Interviewer: A phenylalanine on one of the target's loops has the binder's first helix gathered against it. What are these proteins?

The target is the sulfur acceptor for SufS cysteine desulfurase from Candidatus Karelsulcia muelleri: MKTLLKKEQRTLILLYYLKKKKILYNYLITLGNKINFYKPKFINKKNILNGCKSQLWLGFLYKKRKIYVFSYSNSILIMGFSFLITKIYSNNFPIDIINHKTSLSYNSLLSELFSYNRTNTIKFILNKIKQEALKYLI

The starting design is a 68-residue minibinder: DEDEFEEYEKKLNERIRKQLENDLEIIKKGGFSKKEKKGIFEVLKDLFGDDDEKLREILRKSYKEIIN

Folding the sequences together gives this model.
């Protein structure tokens, strides 16, 4: 029964603590290397990143009225942080995803944690997840 | 399609278990305060604890060792 807002805030607090210890990027690279083993066929075939050398794909599964979110990237760093985002939003009802409003502290913290391009990538992922959730409300 | 999802999820969970072990070492050795350790531990429970009983067990056993 943990809310999406709580999971989001707690995950960002983790990233903030890792940044304070100057190990954030090492952590994300380590995570990405562990989970990046192949691109599953159920992940869509269109890259969602534009204007970047890195590529990112998202996959969605609708099961028992909940959405499960998966990602794949050829960038190990993107694989790492996109995985954390998918874990936050996965296993949620579509209505909860659509109604979720990202806090002002979330946007400010992202800007402190990541470059402009990476922050935009995170925003694109969130938008795609909400777009997918809309398909299951009707 | 469901079979591919189940096989992928199985492989992913094994890799998540290895990452969790690394995360716990980072917490133990990283010079975090008690408040920070508790906060990080709650995140790990939120992200990984509901999906796999083995992960829940690892988290349960590690709590006393890492927090105190």
């Amino acid at each position: 029964m943990k809310t999406l807002l709580k999971k989001e805030q707690r995950t960002l607090i983790l990233l903030y603590y890792l940044k304070k210890k100057k190990i954030l990027y090492n952590y994300l690279i380590t995570l990405g290397n562990k989970i990046n083993f192949y691109k599953p066929k159920f992940i869509n075939k269109k890259n969602i990143l534009n204007g970047c050398k890195s590529q990112l794909w998202l996959g969605f599964l609708y099961k028992k009225r909940k959405i499960y979110v998966f990602s794949y990237s050829n960038s190990i760093l993107i694989m790492g942080f996109s995985f954390l985002i998918t874990k936050i939003y996965s296993n949620n009802f579509p209505i909860d995803i659509i109604n979720h409003k990202t806090s002002l502290s979330y946007n400010s913290l992202l800007s402190e944690l990541f470059s402009y391009n990476r922050t935009n990538t995170i925003k694109f992922i969130l938008n795609k997840i909400k777009q997918e959730a809309l398909k299951y409300l009707i | 399609d469901e079979d591919e999802f189940e096989e992928y999820e199985k492989k992913l969970n094994e890799r998540i278990r290895k990452q969790l072990e690394n995360d716990l070492e980072i917490i133990k050795k990283g010079g975090f305060s008690k408040k920070e350790k508790k906060g990080i531990f709650e995140v790990l429970k939120d992200l990984f604890g509901d999906d796999d009983e083995k992960l829940r067990e690892i988290l349960r056993k590690s709590y006393k060792e890492i927090i105190n």

Designer: That residue is the target's Phe37, met by binder Tyr8, Lys11, Leu12 and Arg15. The binder's second helix lies along target Arg10, Leu14 and Tyr17. All structures and binding changes here are computed predictions, not measurements. Each round makes swaps in the reference, the best binder so far.

Interviewer: What does Arg15Asp+Phe32Ser do?

Designer: It is expected to give a weaker binder. In the reference, Arg15 hydrogen-bonds to the backbone of target Lys34, and the binder's loop residue Phe32 rests on target Lys21. The variant has no reliable pose, and neither swap can be singled out.

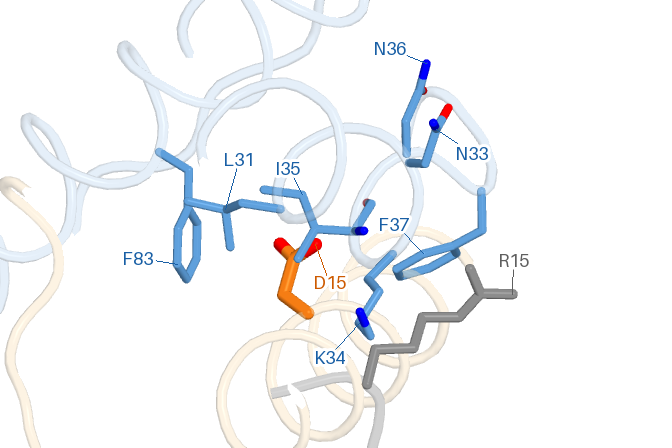
Arg15Asp overlaid on the reference pose near target Lys34 and Phe37, with the old side chain gray, the new one orange and target residues blue. Here and below, any dashes link polar atoms that lie close in one sampled model; a bond that most other predictions lack is treated as absent in the text.

Interviewer: And Ile40Gln, in the second helix?

Designer: A much weaker binder is expected. Ile40 lies against target Leu14 and Tyr17, and the variant cannot be placed with confidence. A polar amide probably suits that greasy patch poorly.

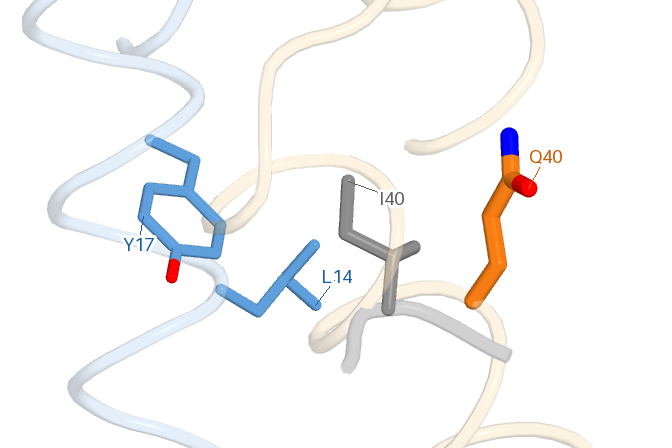
Ile40Gln overlaid on the reference pose beside target Leu14 and Tyr17.

Interviewer: What about Glu4Leu, early in the first helix?

Designer: Predicted binding is about the same. Glu4 touches target Lys41 and Phe42 and hydrogen-bonds to the Lys41 backbone, whereas leucine only grazes Phe42. Contacts gained elsewhere, such as binder Phe5 with target Phe60, may compensate.

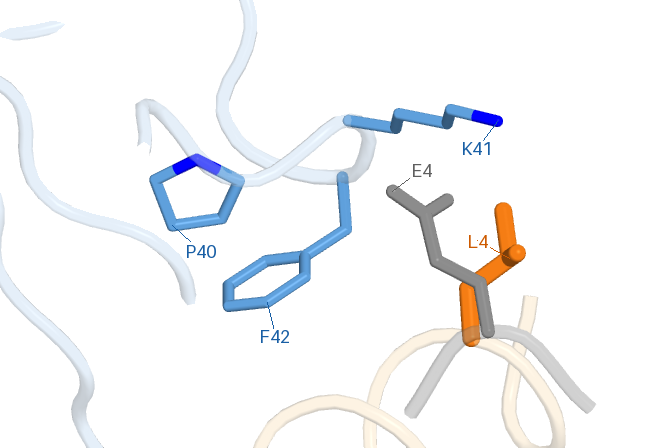
Glu4Leu beside target Pro40, Lys41 and Phe42.

Interviewer: And Glu4Asp?

Designer: It is expected to bind about equally well. The shorter acid still touches target Lys41 but loses the hydrogen bond, which therefore seems dispensable here. The starting design remains the reference.

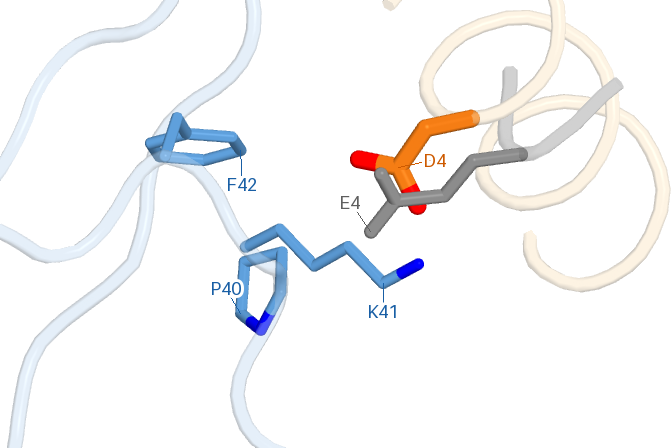
Glu4Asp beside target Pro40, Lys41 and Phe42.

Interviewer: How does Arg15Met fare?

Designer: No real change in binding is expected. Methionine gives up the hydrogen bond to target Lys34 but lies against that residue and Phe37, suggesting that a long nonpolar chain can stand in for arginine.

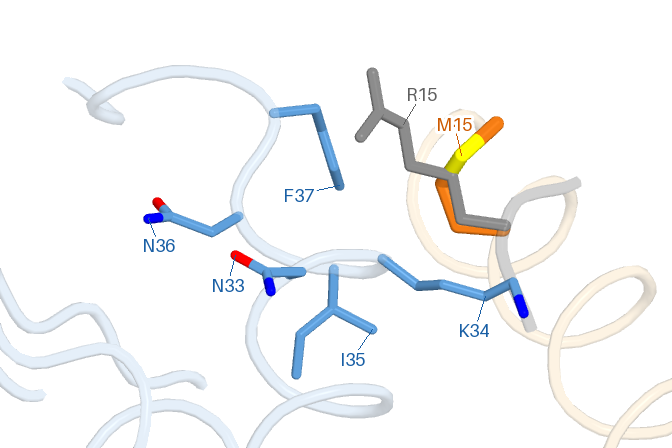
Arg15Met near target Lys34 and Phe37.

Interviewer: What happens with Glu42Pro?

Designer: That is expected to be a far weaker binder. Glu42 only brushes target Arg10, so its contacts explain little, and the variant has no dependable pose. Proline lacks a backbone amide hydrogen and probably disrupts the second helix.

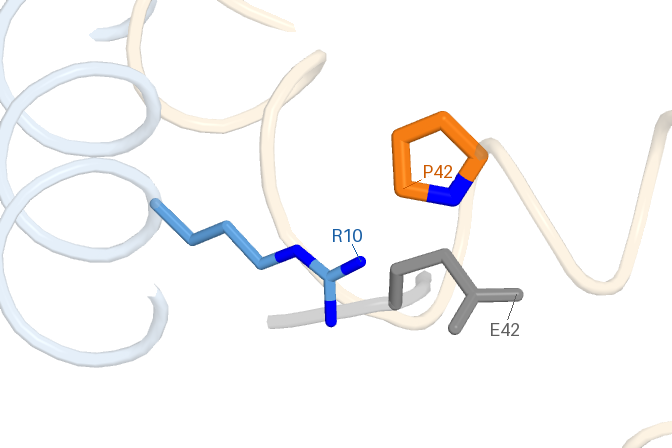
Glu42Pro overlaid on the reference pose near target Arg10.

Interviewer: And Phe5Glu, in the first helix?

Designer: A stronger binder is expected, and it becomes the reference. Phe5 sits against target Leu61 and Phe70, while glutamate meets Leu61 and Phe42. Binder Glu9 now reaches target Phe70 and forms a salt bridge with target Lys63, so removing the ring may let this neighbour settle in.

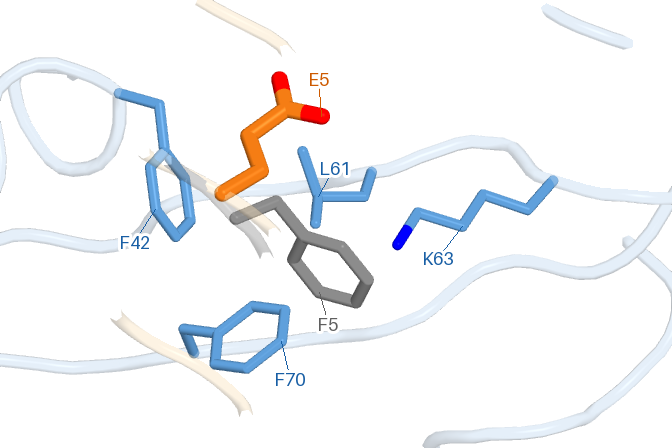
Phe5Glu among target Phe42, Leu61, Lys63 and Phe70.

Interviewer: What does Ile16Leu do, further along that helix?

Designer: It is expected to make a stronger binder, and it carries forward. Both side chains touch target Phe83. Binder Phe48 leaves that ring, while binder Leu47 gains target Leu84. These contacts don't clearly explain the gain, though leucine's shape or greater helix preference might.

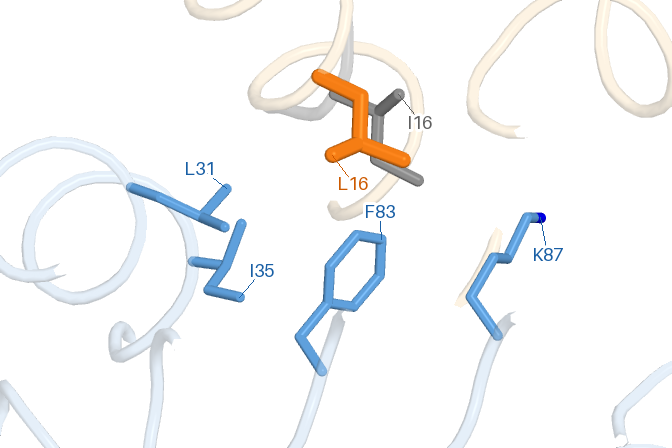
Ile16Leu near target Leu31, Ile35 and Phe83.

Interviewer: How about Glu4Tyr?

Designer: The prediction is a much weaker binder. In this reference Glu4 contacts target Pro40 and Lys41, and tyrosine keeps only Lys41, without the backbone hydrogen bond. Binder Glu5 also loses target Phe42, and binder Tyr8 loses target Ile43.

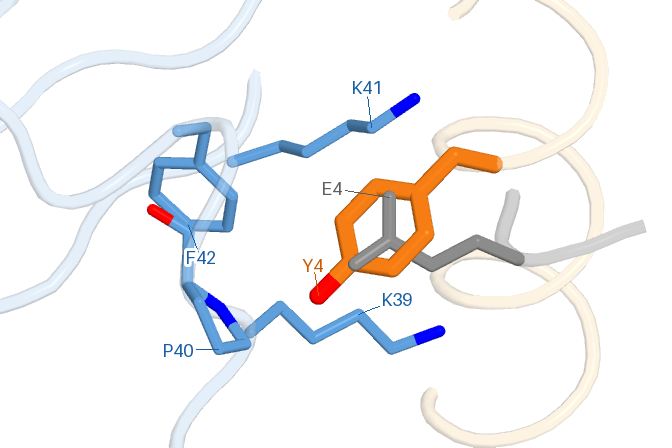
Glu4Tyr beside target Pro40, Lys41 and Phe42.

Interviewer: And Glu4Trp?

Designer: This too is expected to be a far weaker binder. Tryptophan shifts onto target Phe42 and Phe70, the same neighbouring contacts disappear, and the salt bridge to target Lys63 passes from binder Glu9 to Glu5. Leucine and aspartate drop the hydrogen bond harmlessly, albeit in the starting design, so aromatic bulk is the likelier problem.

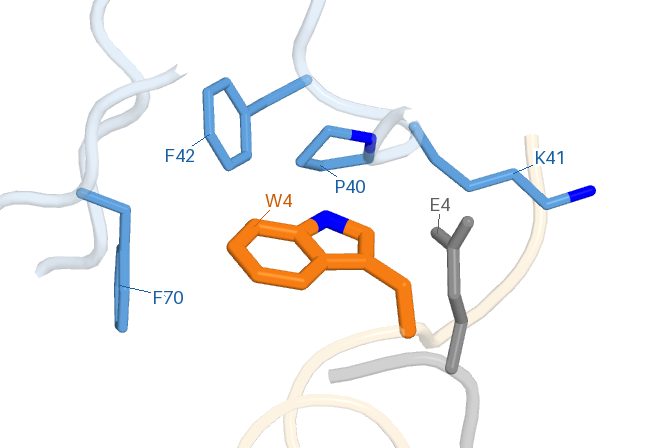
Glu4Trp near target Lys41, Phe42 and Phe70.

Interviewer: What comes of Ile26Met, late in the first helix?

Designer: It is expected to be a stronger binder and takes over as the reference. Isoleucine touches target Tyr27, while methionine also reaches Leu18 and Ile23, plausibly because a longer, flexible chain fills that hydrophobic patch better. The backbones of binder Lys45 and Leu47 also gain hydrogen bonds to target Lys2 and Lys87, respectively.

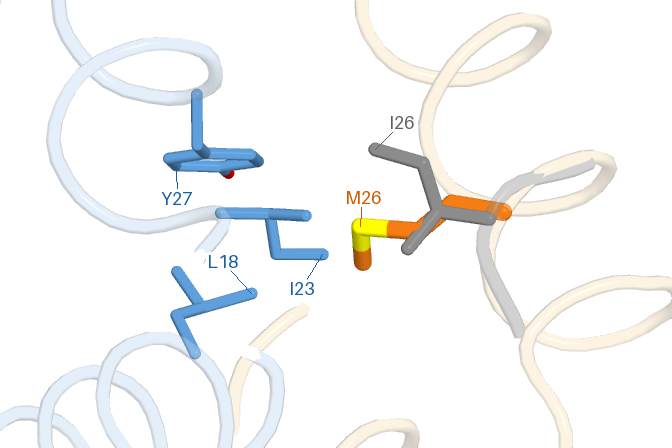
Ile26Met among target Leu18, Ile23 and Tyr27.

Interviewer: What about the round with Leu12Phe+Asp50Gln?

Designer: A much weaker binder is expected. Binder Leu12 nestles among target Ile35, Phe37 and Phe70, and phenylalanine trades Ile35 for Phe83. In a binder loop, Asp50 hydrogen-bonds to target Asn91, which glutamine hardly reaches. Crowding, the lost bond or both could be responsible.

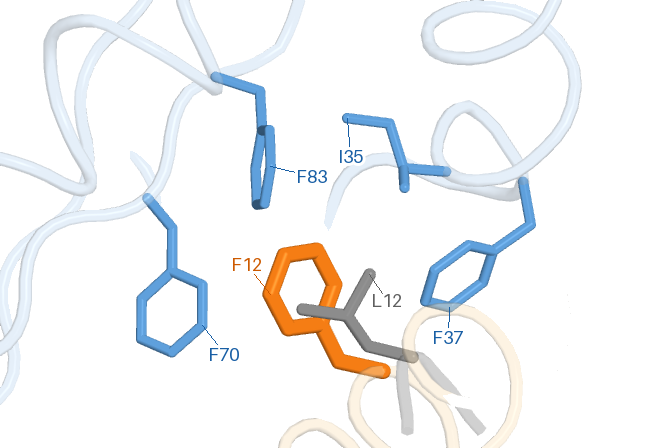
Leu12Phe among target Ile35, Phe37, Phe70 and Phe83.

Interviewer: And Gly39Asp+Val43Ala, in the second helix?

Designer: Together they are expected to give a stronger binder, and both are kept. Glycine has no steady contact, whereas aspartate lies against target Ile13 and Tyr17 and hydrogen-bonds to the tyrosine. Alanine retains valine's contacts with target Arg10 and Leu14. Binder Asp50 gains a salt bridge to target Lys7, though binder Leu47 loses its hydrogen bond. The new polar contacts may help, but neither swap is tested alone.

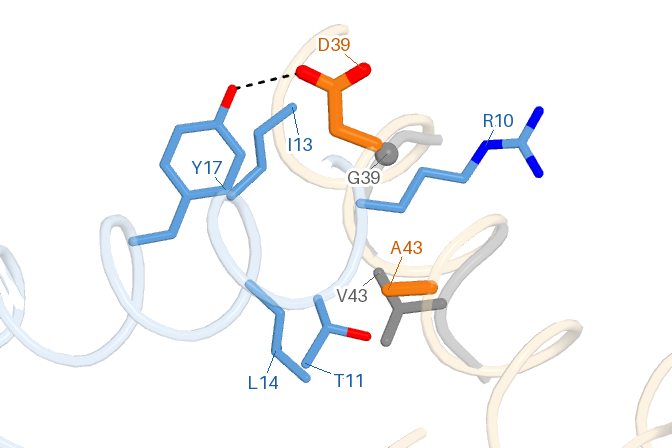
Gly39Asp+Val43Ala along target Arg10, Ile13, Leu14 and Tyr17.

Interviewer: How does Arg15Lys compare?

Designer: Expected binding is essentially unchanged, so arginine stays. Like methionine, lysine lies against target Lys34 and Phe37 without the hydrogen bond, again suggesting that packing matters more.

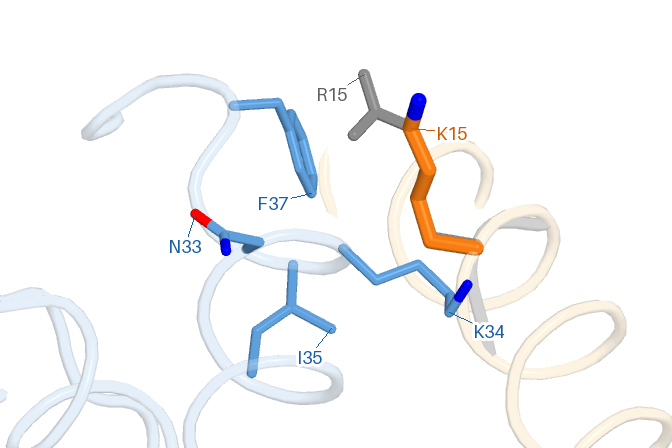
Arg15Lys near target Lys34 and Phe37.

Interviewer: And Glu36Gln, in the second helix?

Designer: It is expected to be neither a stronger nor a weaker binder, and glutamate stays. Glutamine still touches target Tyr17 but loses the salt bridge to target Lys20, so that charge pair seems to add little.

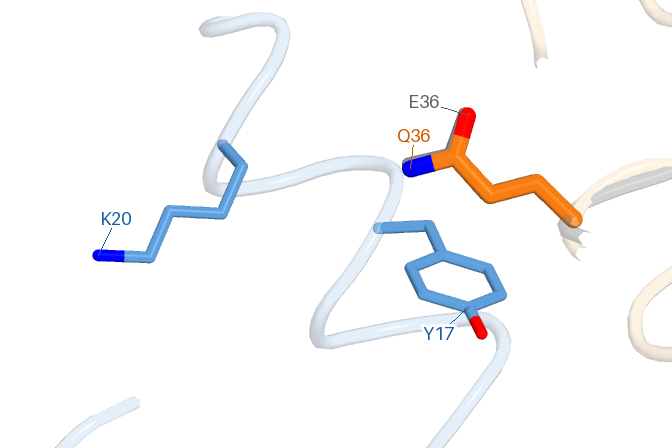
Glu36Gln beside target Tyr17 and Lys20.

Interviewer: What does Glu4Pro+Gly30Phe do, at opposite ends of the first helix?

Designer: The pair is expected to make a weaker binder and is dropped. Proline loses target Pro40 and Lys41 and only skims Phe42. Gly30 grazes target Lys21, while phenylalanine hydrogen-bonds to it through the backbone and touches target Ile23. Binder Tyr8 and Leu12 lose target Ile43 and Phe70, respectively. The losses may outweigh the gains, but the swaps' effects can't be separated.

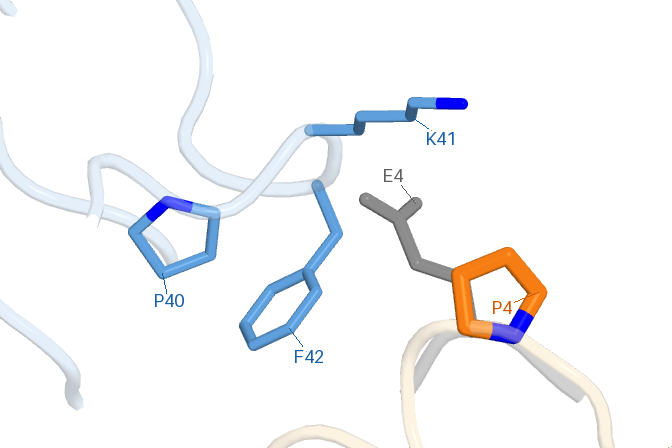
Glu4Pro beside target Pro40, Lys41 and Phe42.

Interviewer: Which design comes out best overall?

Designer: The one carrying Phe5Glu+Ile16Leu+Ile26Met+Gly39Asp+Val43Ala, which has a confidently predicted interface and is expected to be a far stronger binder than the start: DEDEEEEYEKKLNERLRKQLENDLEMIKKGGFSKKEKKDIFEALKDLFGDDDEKLREILRKSYKEIIN

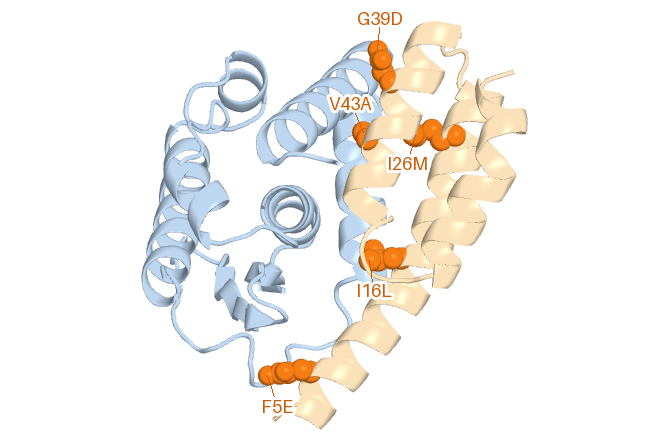
The final complex, with the target pale blue, the binder pale orange and side chains that differ from the start as orange spheres.

Interviewer: So what does this target want from a binder?

Designer: The predictions favor hydrophobic packing bordered by polar contacts. On the first helix, Tyr8, Leu12 and a long side chain at 15 cover target Phe37, leucine at 16 meets target Phe83, and methionine at 26 reaches target Leu18, Ile23 and Tyr27. Glutamate is preferred to phenylalanine at 5, with binder Glu9 pairing with target Lys63.

On the second helix, they favor hydrophobic Ile40 against target Leu14 and Tyr17, and aspartate at 39 together with alanine at 43, while the charge at 36 looks optional. They disfavor large aromatics at binder position 4, glutamine at 40 and proline at 42. Arg15Asp+Phe32Ser, Leu12Phe+Asp50Gln and Glu4Pro+Gly30Phe are also disfavored, though only as pairs.